Substitutions in an antibody against a histidine phosphatase family protein

The target is a histidine phosphatase family protein from Micromonosporaceae.

Target sequence: MARTLLYLVRHGEQDPALGHSTDGGLSERGRRQADRLGRRLADDVLDHAPQPDEDAVGLRAAVDHFGADSAEDRYELVVTHNFVIGWFVRHVLDAPTWRWMSLNQENCGLTIVRWDTNRPPALVCFNDIGHL

Starting antibody Fv, with each chain numbered sequentially: VH: DVQLQESGPSLVKPSQTLSLTCSVTGDSISSNSWSWIRKFPGNRLEYMGFVSDDGYIQYNPSLKSRISITRDTSKNQYYLDLNSVTTEDTATYYCANFGLDYWGQGTLVTVSA VL: DIVLTQSPATLSVTPGNSVSLSCRASQSEDYPVHWYQQKSHESPRLLIKYTSQRESGIPSRFSGSGSGTDFTLSINSVETEDFGMYFCQQMSFTGSTFGGGTKLEIK

All structures and binding outcomes here are computed predictions, not measurements.

Problem 1. Is the target predicted to be bound less tightly after heavy-chain S52K + light-chain P32E?

Solution. Yes, far less tightly. Heavy-chain Ser52 rests against target Phe83 and light-chain Pro32 against target Trp98, but the variant cannot be placed reliably. Long, charged side chains may suit these aromatic surfaces poorly, though either substitution could be responsible. The starting antibody remains the working design.

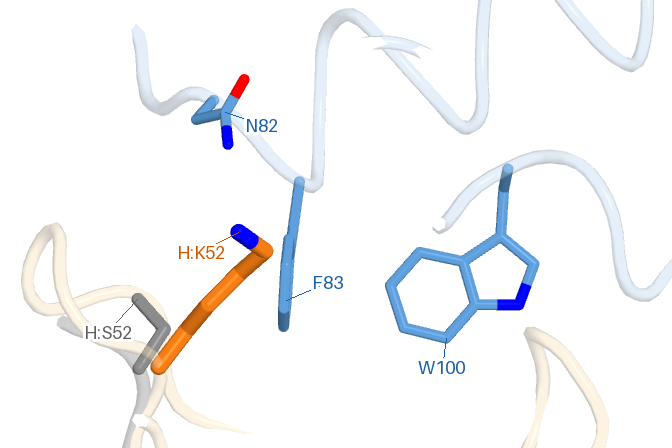
Heavy-chain S52K, overlaid on the earlier pose near target Asn82, Phe83 and Trp100, with the old side chain gray, the new one orange and target residues blue. Here and below, any dashes link polar atoms that lie close in one sampled model; only those that persist from model to model count as bonds in the text.

Problem 2. True or false: heavy-chain S33G weakens predicted binding.

Solution. False; it barely shifts. Ser33 only grazes target Phe83, and glycine makes no lasting contact, so this side chain probably contributes little. Elsewhere, heavy-chain Ser74 gains a backbone hydrogen bond with target Pro16. The substitution is not kept.

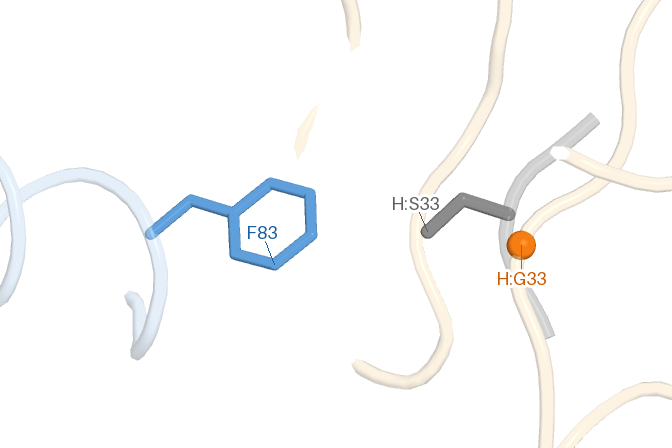
Heavy-chain S33G beside target Phe83.

Problem 3. Would light-chain T94D make the binder better?

Solution. Probably, yes. In CDR-L3, Thr94 lies against target Ala56, whereas aspartate forms a salt bridge with target Arg60. Neighboring light-chain Phe93 also settles against Arg60. Pairing opposite charges plausibly outweighs the losses, which include heavy-chain Phe98's contact with target Trp100. T94D enters the working design.

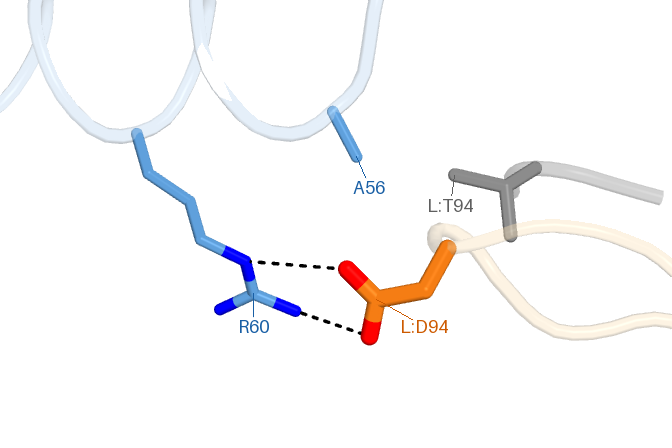
Light-chain T94D with target Ala56 and Arg60.

Problem 4. Does the model expect looser binding after heavy-chain D54N + light-chain D30S?

Solution. Yes, much looser, and no dependable pose emerges. Heavy-chain Asp54, in CDR-H2, makes a salt bridge with target Arg10 and hydrogen bonds involving backbone atoms with target His11, His81 and Asn82. Asparagine keeps the shape but loses the charge. Light-chain Asp30 merely brushes target Trp98, so D54N is the likelier cause, though it is not tested alone. Both are discarded.

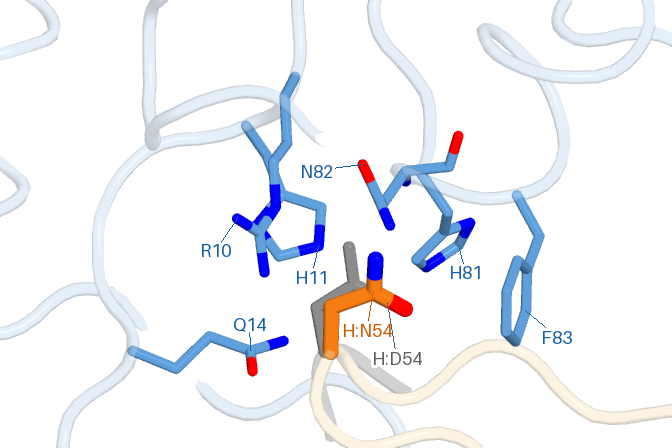
Heavy-chain D54N, overlaid on the earlier pose among target Arg10, His11, His81 and Asn82.

Problem 5. True or false: heavy-chain G55W is predicted to make a weaker binder.

Solution. False; predicted binding stays about level. Gly55 has only marginal contact with target His81, while tryptophan reaches target Gly19, His20 and Ser21. The new contact may be offset by hydrogen bonds lost from heavy-chain Arg71 to target Gln14 and from heavy-chain Thr73 to target Pro16. The working design stands.

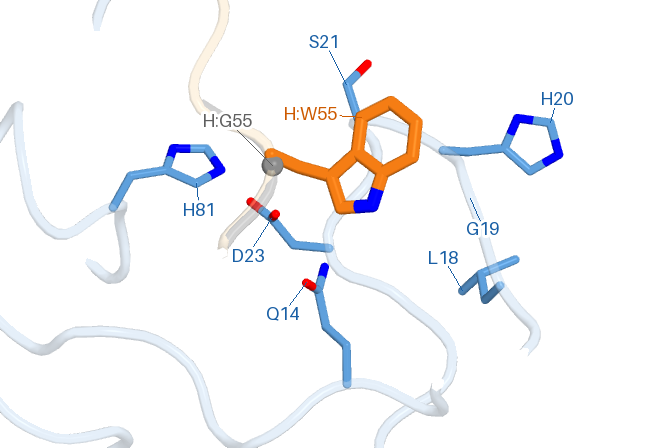
Heavy-chain G55W near target Gly19, His20, Ser21 and His81.

Problem 6. Would heavy-chain D54F + light-chain D94Y improve the binder?

Solution. Probably not; it looks far worse, with no trustworthy pose. Heavy-chain Asp54 pairs with target Arg10 and light-chain Asp94 with target Arg60. Bulky, uncharged rings cannot make those salt bridges, a likely explanation, although their separate costs are unknown. Neither is kept.

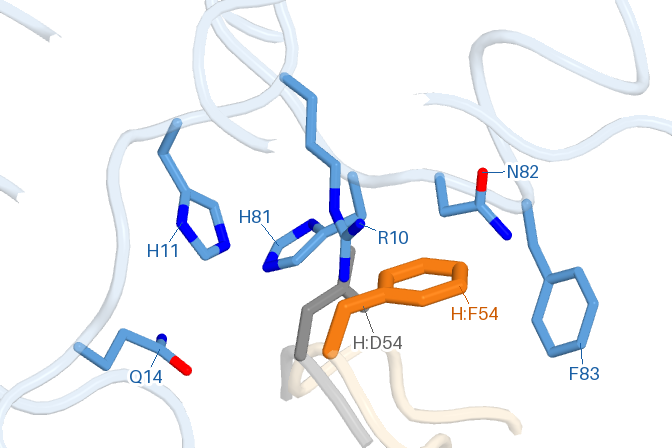
Heavy-chain D54F, overlaid on the earlier pose among target Arg10, His11, His81 and Asn82.

Problem 7. Will the modeled grip on the target loosen after heavy-chain D53R?

Solution. Yes, greatly. In the working design, Asp53 joins Asp54 in pairing with target Arg10. With arginine there, the model finds no convincing arrangement. This lone substitution swaps attraction for like charges, suggesting that Arg10 needs an acidic partner here. Asp53 stays.

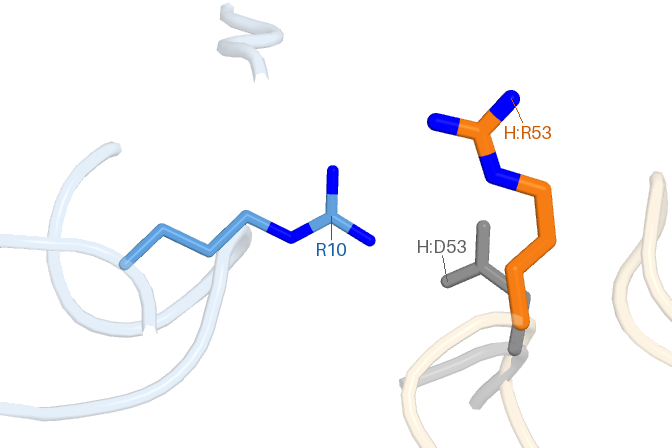
Heavy-chain D53R beside target Arg10.

Problem 8. True or false: heavy-chain D53R + light-chain P32L lowers predicted affinity.

Solution. True, it drops. Heavy-chain Arg53 sits near target Arg10, putting positive charges together where a salt bridge stood. Light-chain Leu32 lies against target Trp98 as proline does, while light-chain Tyr31 loses contact with target Thr97 and Trp98. The contacts do not explain why the drop is milder than with D53R alone. The pair is set aside.

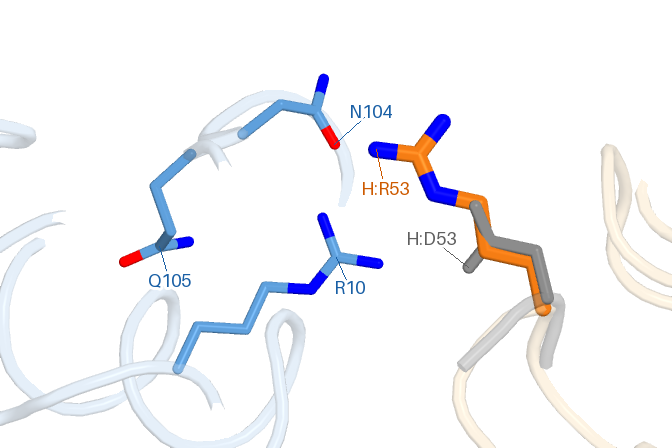
Heavy-chain D53R with target Arg10, Asn104 and Gln105.

Problem 9. Would heavy-chain S52M + light-chain D30N give a better binder?

Solution. Probably not; it looks much worse. Heavy-chain Met52 still meets target Phe83, and light-chain Asn30 skims target Trp98 as aspartate does. However, heavy-chain Asp54 loses its packing against target Arg10, and hydrogen bonds to target Gln14 and Pro16 disappear. A larger residue at 52 may displace CDR-H2, which would also fit round 1, but neither round isolates that position. Both substitutions are dropped.

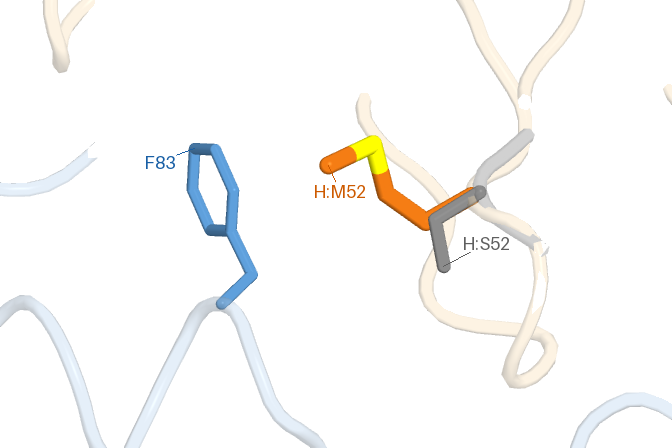
Heavy-chain S52M beside target Phe83.

Problem 10. Is the target expected to be held less tightly after heavy-chain D54M + light-chain Y31E?

Solution. Yes, far less, and the pose becomes uncertain. Methionine cannot reproduce heavy-chain Asp54's salt bridge with target Arg10. Glutamate puts a charge where light-chain Tyr31 lies against target Thr97 and Trp98. Every Asp54 replacement has fared badly, though always alongside another substitution. The working design is unchanged.

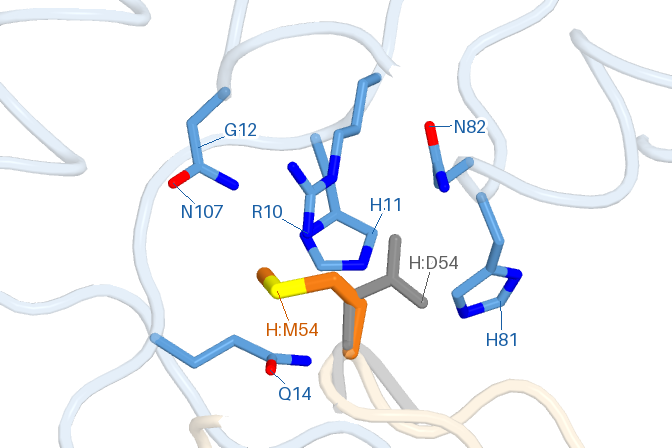
Heavy-chain D54M, overlaid on the earlier pose among target Arg10, His11, His81 and Asn82.

Problem 11. True or false: heavy-chain Q58R makes the antibody a weaker binder in the model.

Solution. False; it hardly moves. Gln58 has no persistent contact in the working design, while arginine reaches target Asp55. Heavy-chain Phe98 regains target Trp100, but salt bridges vanish between heavy-chain Lys64 and target Asp55 and between light-chain Asp94 and target Arg60. Gains and losses seem to cancel, and the substitution is not adopted.

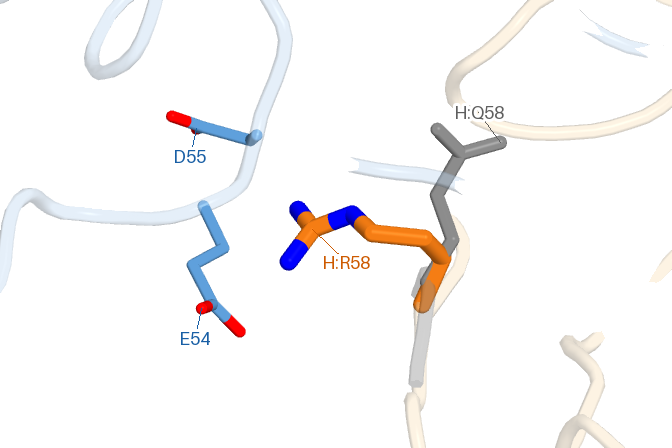
Heavy-chain Q58R with target Glu54 and Asp55.

Problem 12. Would heavy-chain I57R + light-chain Y31I make the binder better?

Solution. Probably, yes. Heavy-chain Ile57 has no stable contact, and arginine just reaches target Glu54. Light-chain Tyr31 lies against target Thr97 and Trp98, whereas isoleucine only brushes Trp98. Positive charge near the acidic Glu54 might help, but such faint contacts do not account for the gain, and neither substitution can take the credit alone. Both join the working design.

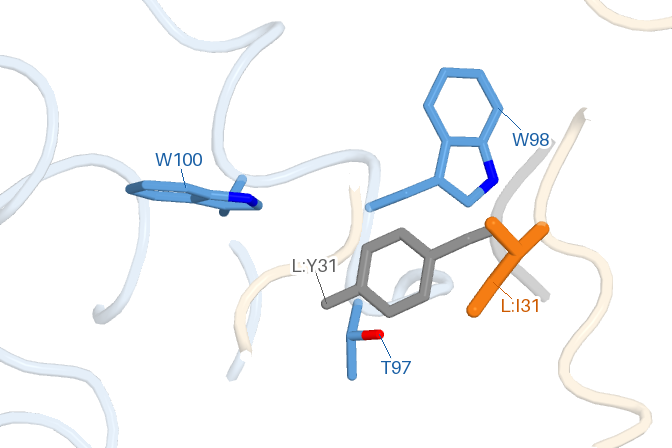
Light-chain Y31I with target Thr97, Trp98 and Trp100.

Problem 13. Will predicted binding be less tight after heavy-chain G55W + Q58R?

Solution. No, tighter. Gly55 grazes target Thr22 and His81, while tryptophan rests against target Gln14. Gln58 skims target Trp100, while arginine lies along target Asp55, Ala56 and Trp100. The added surface may outweigh hydrogen bonds lost to target His11 and Gln14. Each substitution alone made little difference on the earlier design, so the gain may depend on their pairing or on the round 12 substitutions. Both are carried forward.

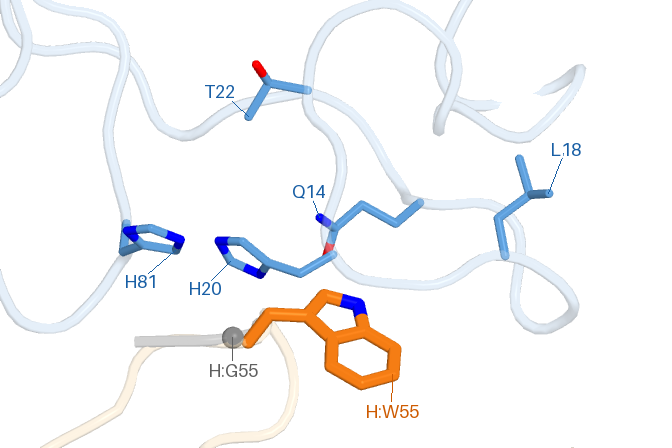
Heavy-chain G55W near target Gln14, Thr22 and His81.

Problem 14. True or false: light-chain S92G is expected to weaken binding.

Solution. False; the prediction is much the same. Neither serine nor glycine keeps contact with the target from this CDR-L3 position. Light-chain Phe93 gains contact with target Thr97, to no evident benefit. Ser92 stays.

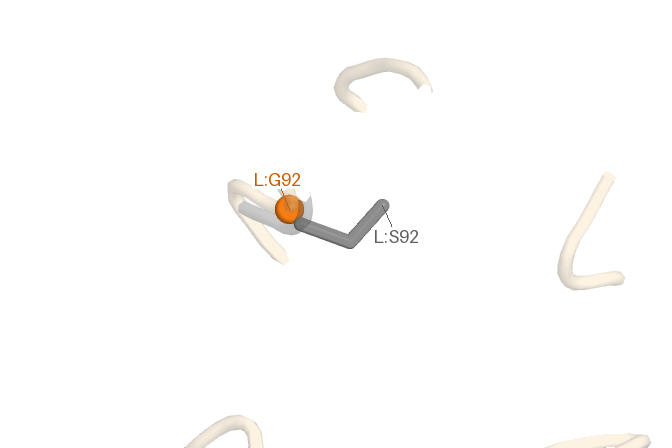
Light-chain S92G, with no target residue near enough to draw.

Problem 15. Would heavy-chain F50Q + R57S improve the binder?

Solution. Probably not; it looks far worse. Phe50 covers target Phe83 and Met101, and the polar glutamine holds neither. Position 57 has no lasting contact as arginine or serine. Heavy-chain Ser52 also leaves target Phe83, and heavy-chain Tyr56 loses its hydrogen bond to the backbone of target Glu54. Losing the hydrophobic ring is the likelier cause, though R57S may contribute. Neither is retained.

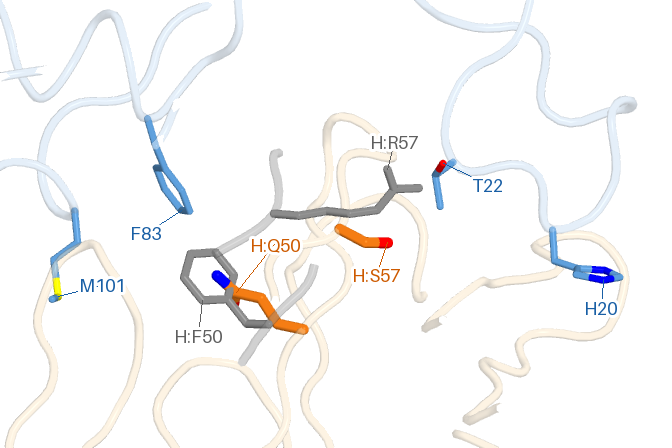
Heavy-chain F50Q + R57S with target His20, Thr22, Phe83 and Met101.

Problem 16. Does the model predict a looser hold after heavy-chain G99L + light-chain S92G?

Solution. No, it is about equally tight. Neither position engages the target steadily before or after, and light-chain Phe93 again picks up target Thr97. Leucine at heavy-chain 99, in CDR-H3, apparently finds nothing to cover. The working design is unchanged.

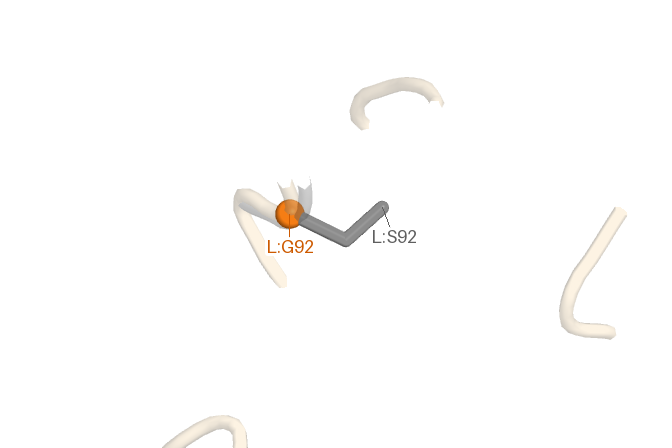
Light-chain S92G, shown without target residues because none lies close by.

The best design overall comes from round 13 and carries heavy-chain G55W + I57R + Q58R and light-chain Y31I + T94D. It is predicted to bind far better than the starting antibody, with a confidently modeled interface.

Final sequence: VH: DVQLQESGPSLVKPSQTLSLTCSVTGDSISSNSWSWIRKFPGNRLEYMGFVSDDWYRRYNPSLKSRISITRDTSKNQYYLDLNSVTTEDTATYYCANFGLDYWGQGTLVTVSA VL: DIVLTQSPATLSVTPGNSVSLSCRASQSEDIPVHWYQQKSHESPRLLIKYTSQRESGIPSRFSGSGSGTDFTLSINSVETEDFGMYFCQQMSFDGSTFGGGTKLEIK

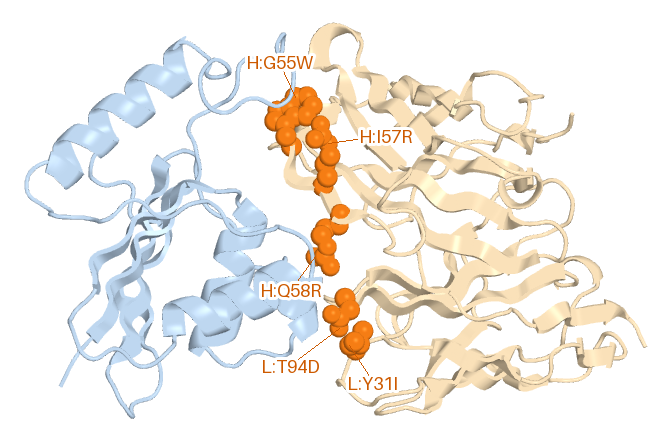
The whole final complex, with the target pale blue, the binder pale orange and side chains that differ from the start as orange spheres.

For this target, the predictions favor acidic side chains facing its arginines: heavy-chain Asp53 and Asp54 at Arg10, and light-chain Asp94 at Arg60. Positive charge is favored near target Asp55, where heavy-chain Lys64 makes a salt bridge and heavy-chain Arg58 lies alongside.

The target's hydrophobic surface is best matched with rings. Heavy-chain Phe50 and Tyr56 cover Phe83, heavy-chain Phe50 and Phe98 meet Met101, and light-chain Phe93 lies against Leu59, Trp87 and Trp100. Light-chain Ile31, Pro32 and Tyr50 offer largely nonpolar surface to target Trp98. Heavy-chain Trp55, against target Gln14, is favored only in combination with other substitutions.

The clearest thing to avoid is positive charge at heavy-chain 53. With less certainty, since the evidence comes from paired substitutions, the predictions also argue against removing the charge at heavy-chain 54, enlarging heavy-chain Ser52 or making heavy-chain 50 polar. The substitutions tried at heavy-chain 33 and 99 and light-chain 92, which have little or no contact with the target, offer no predicted gain.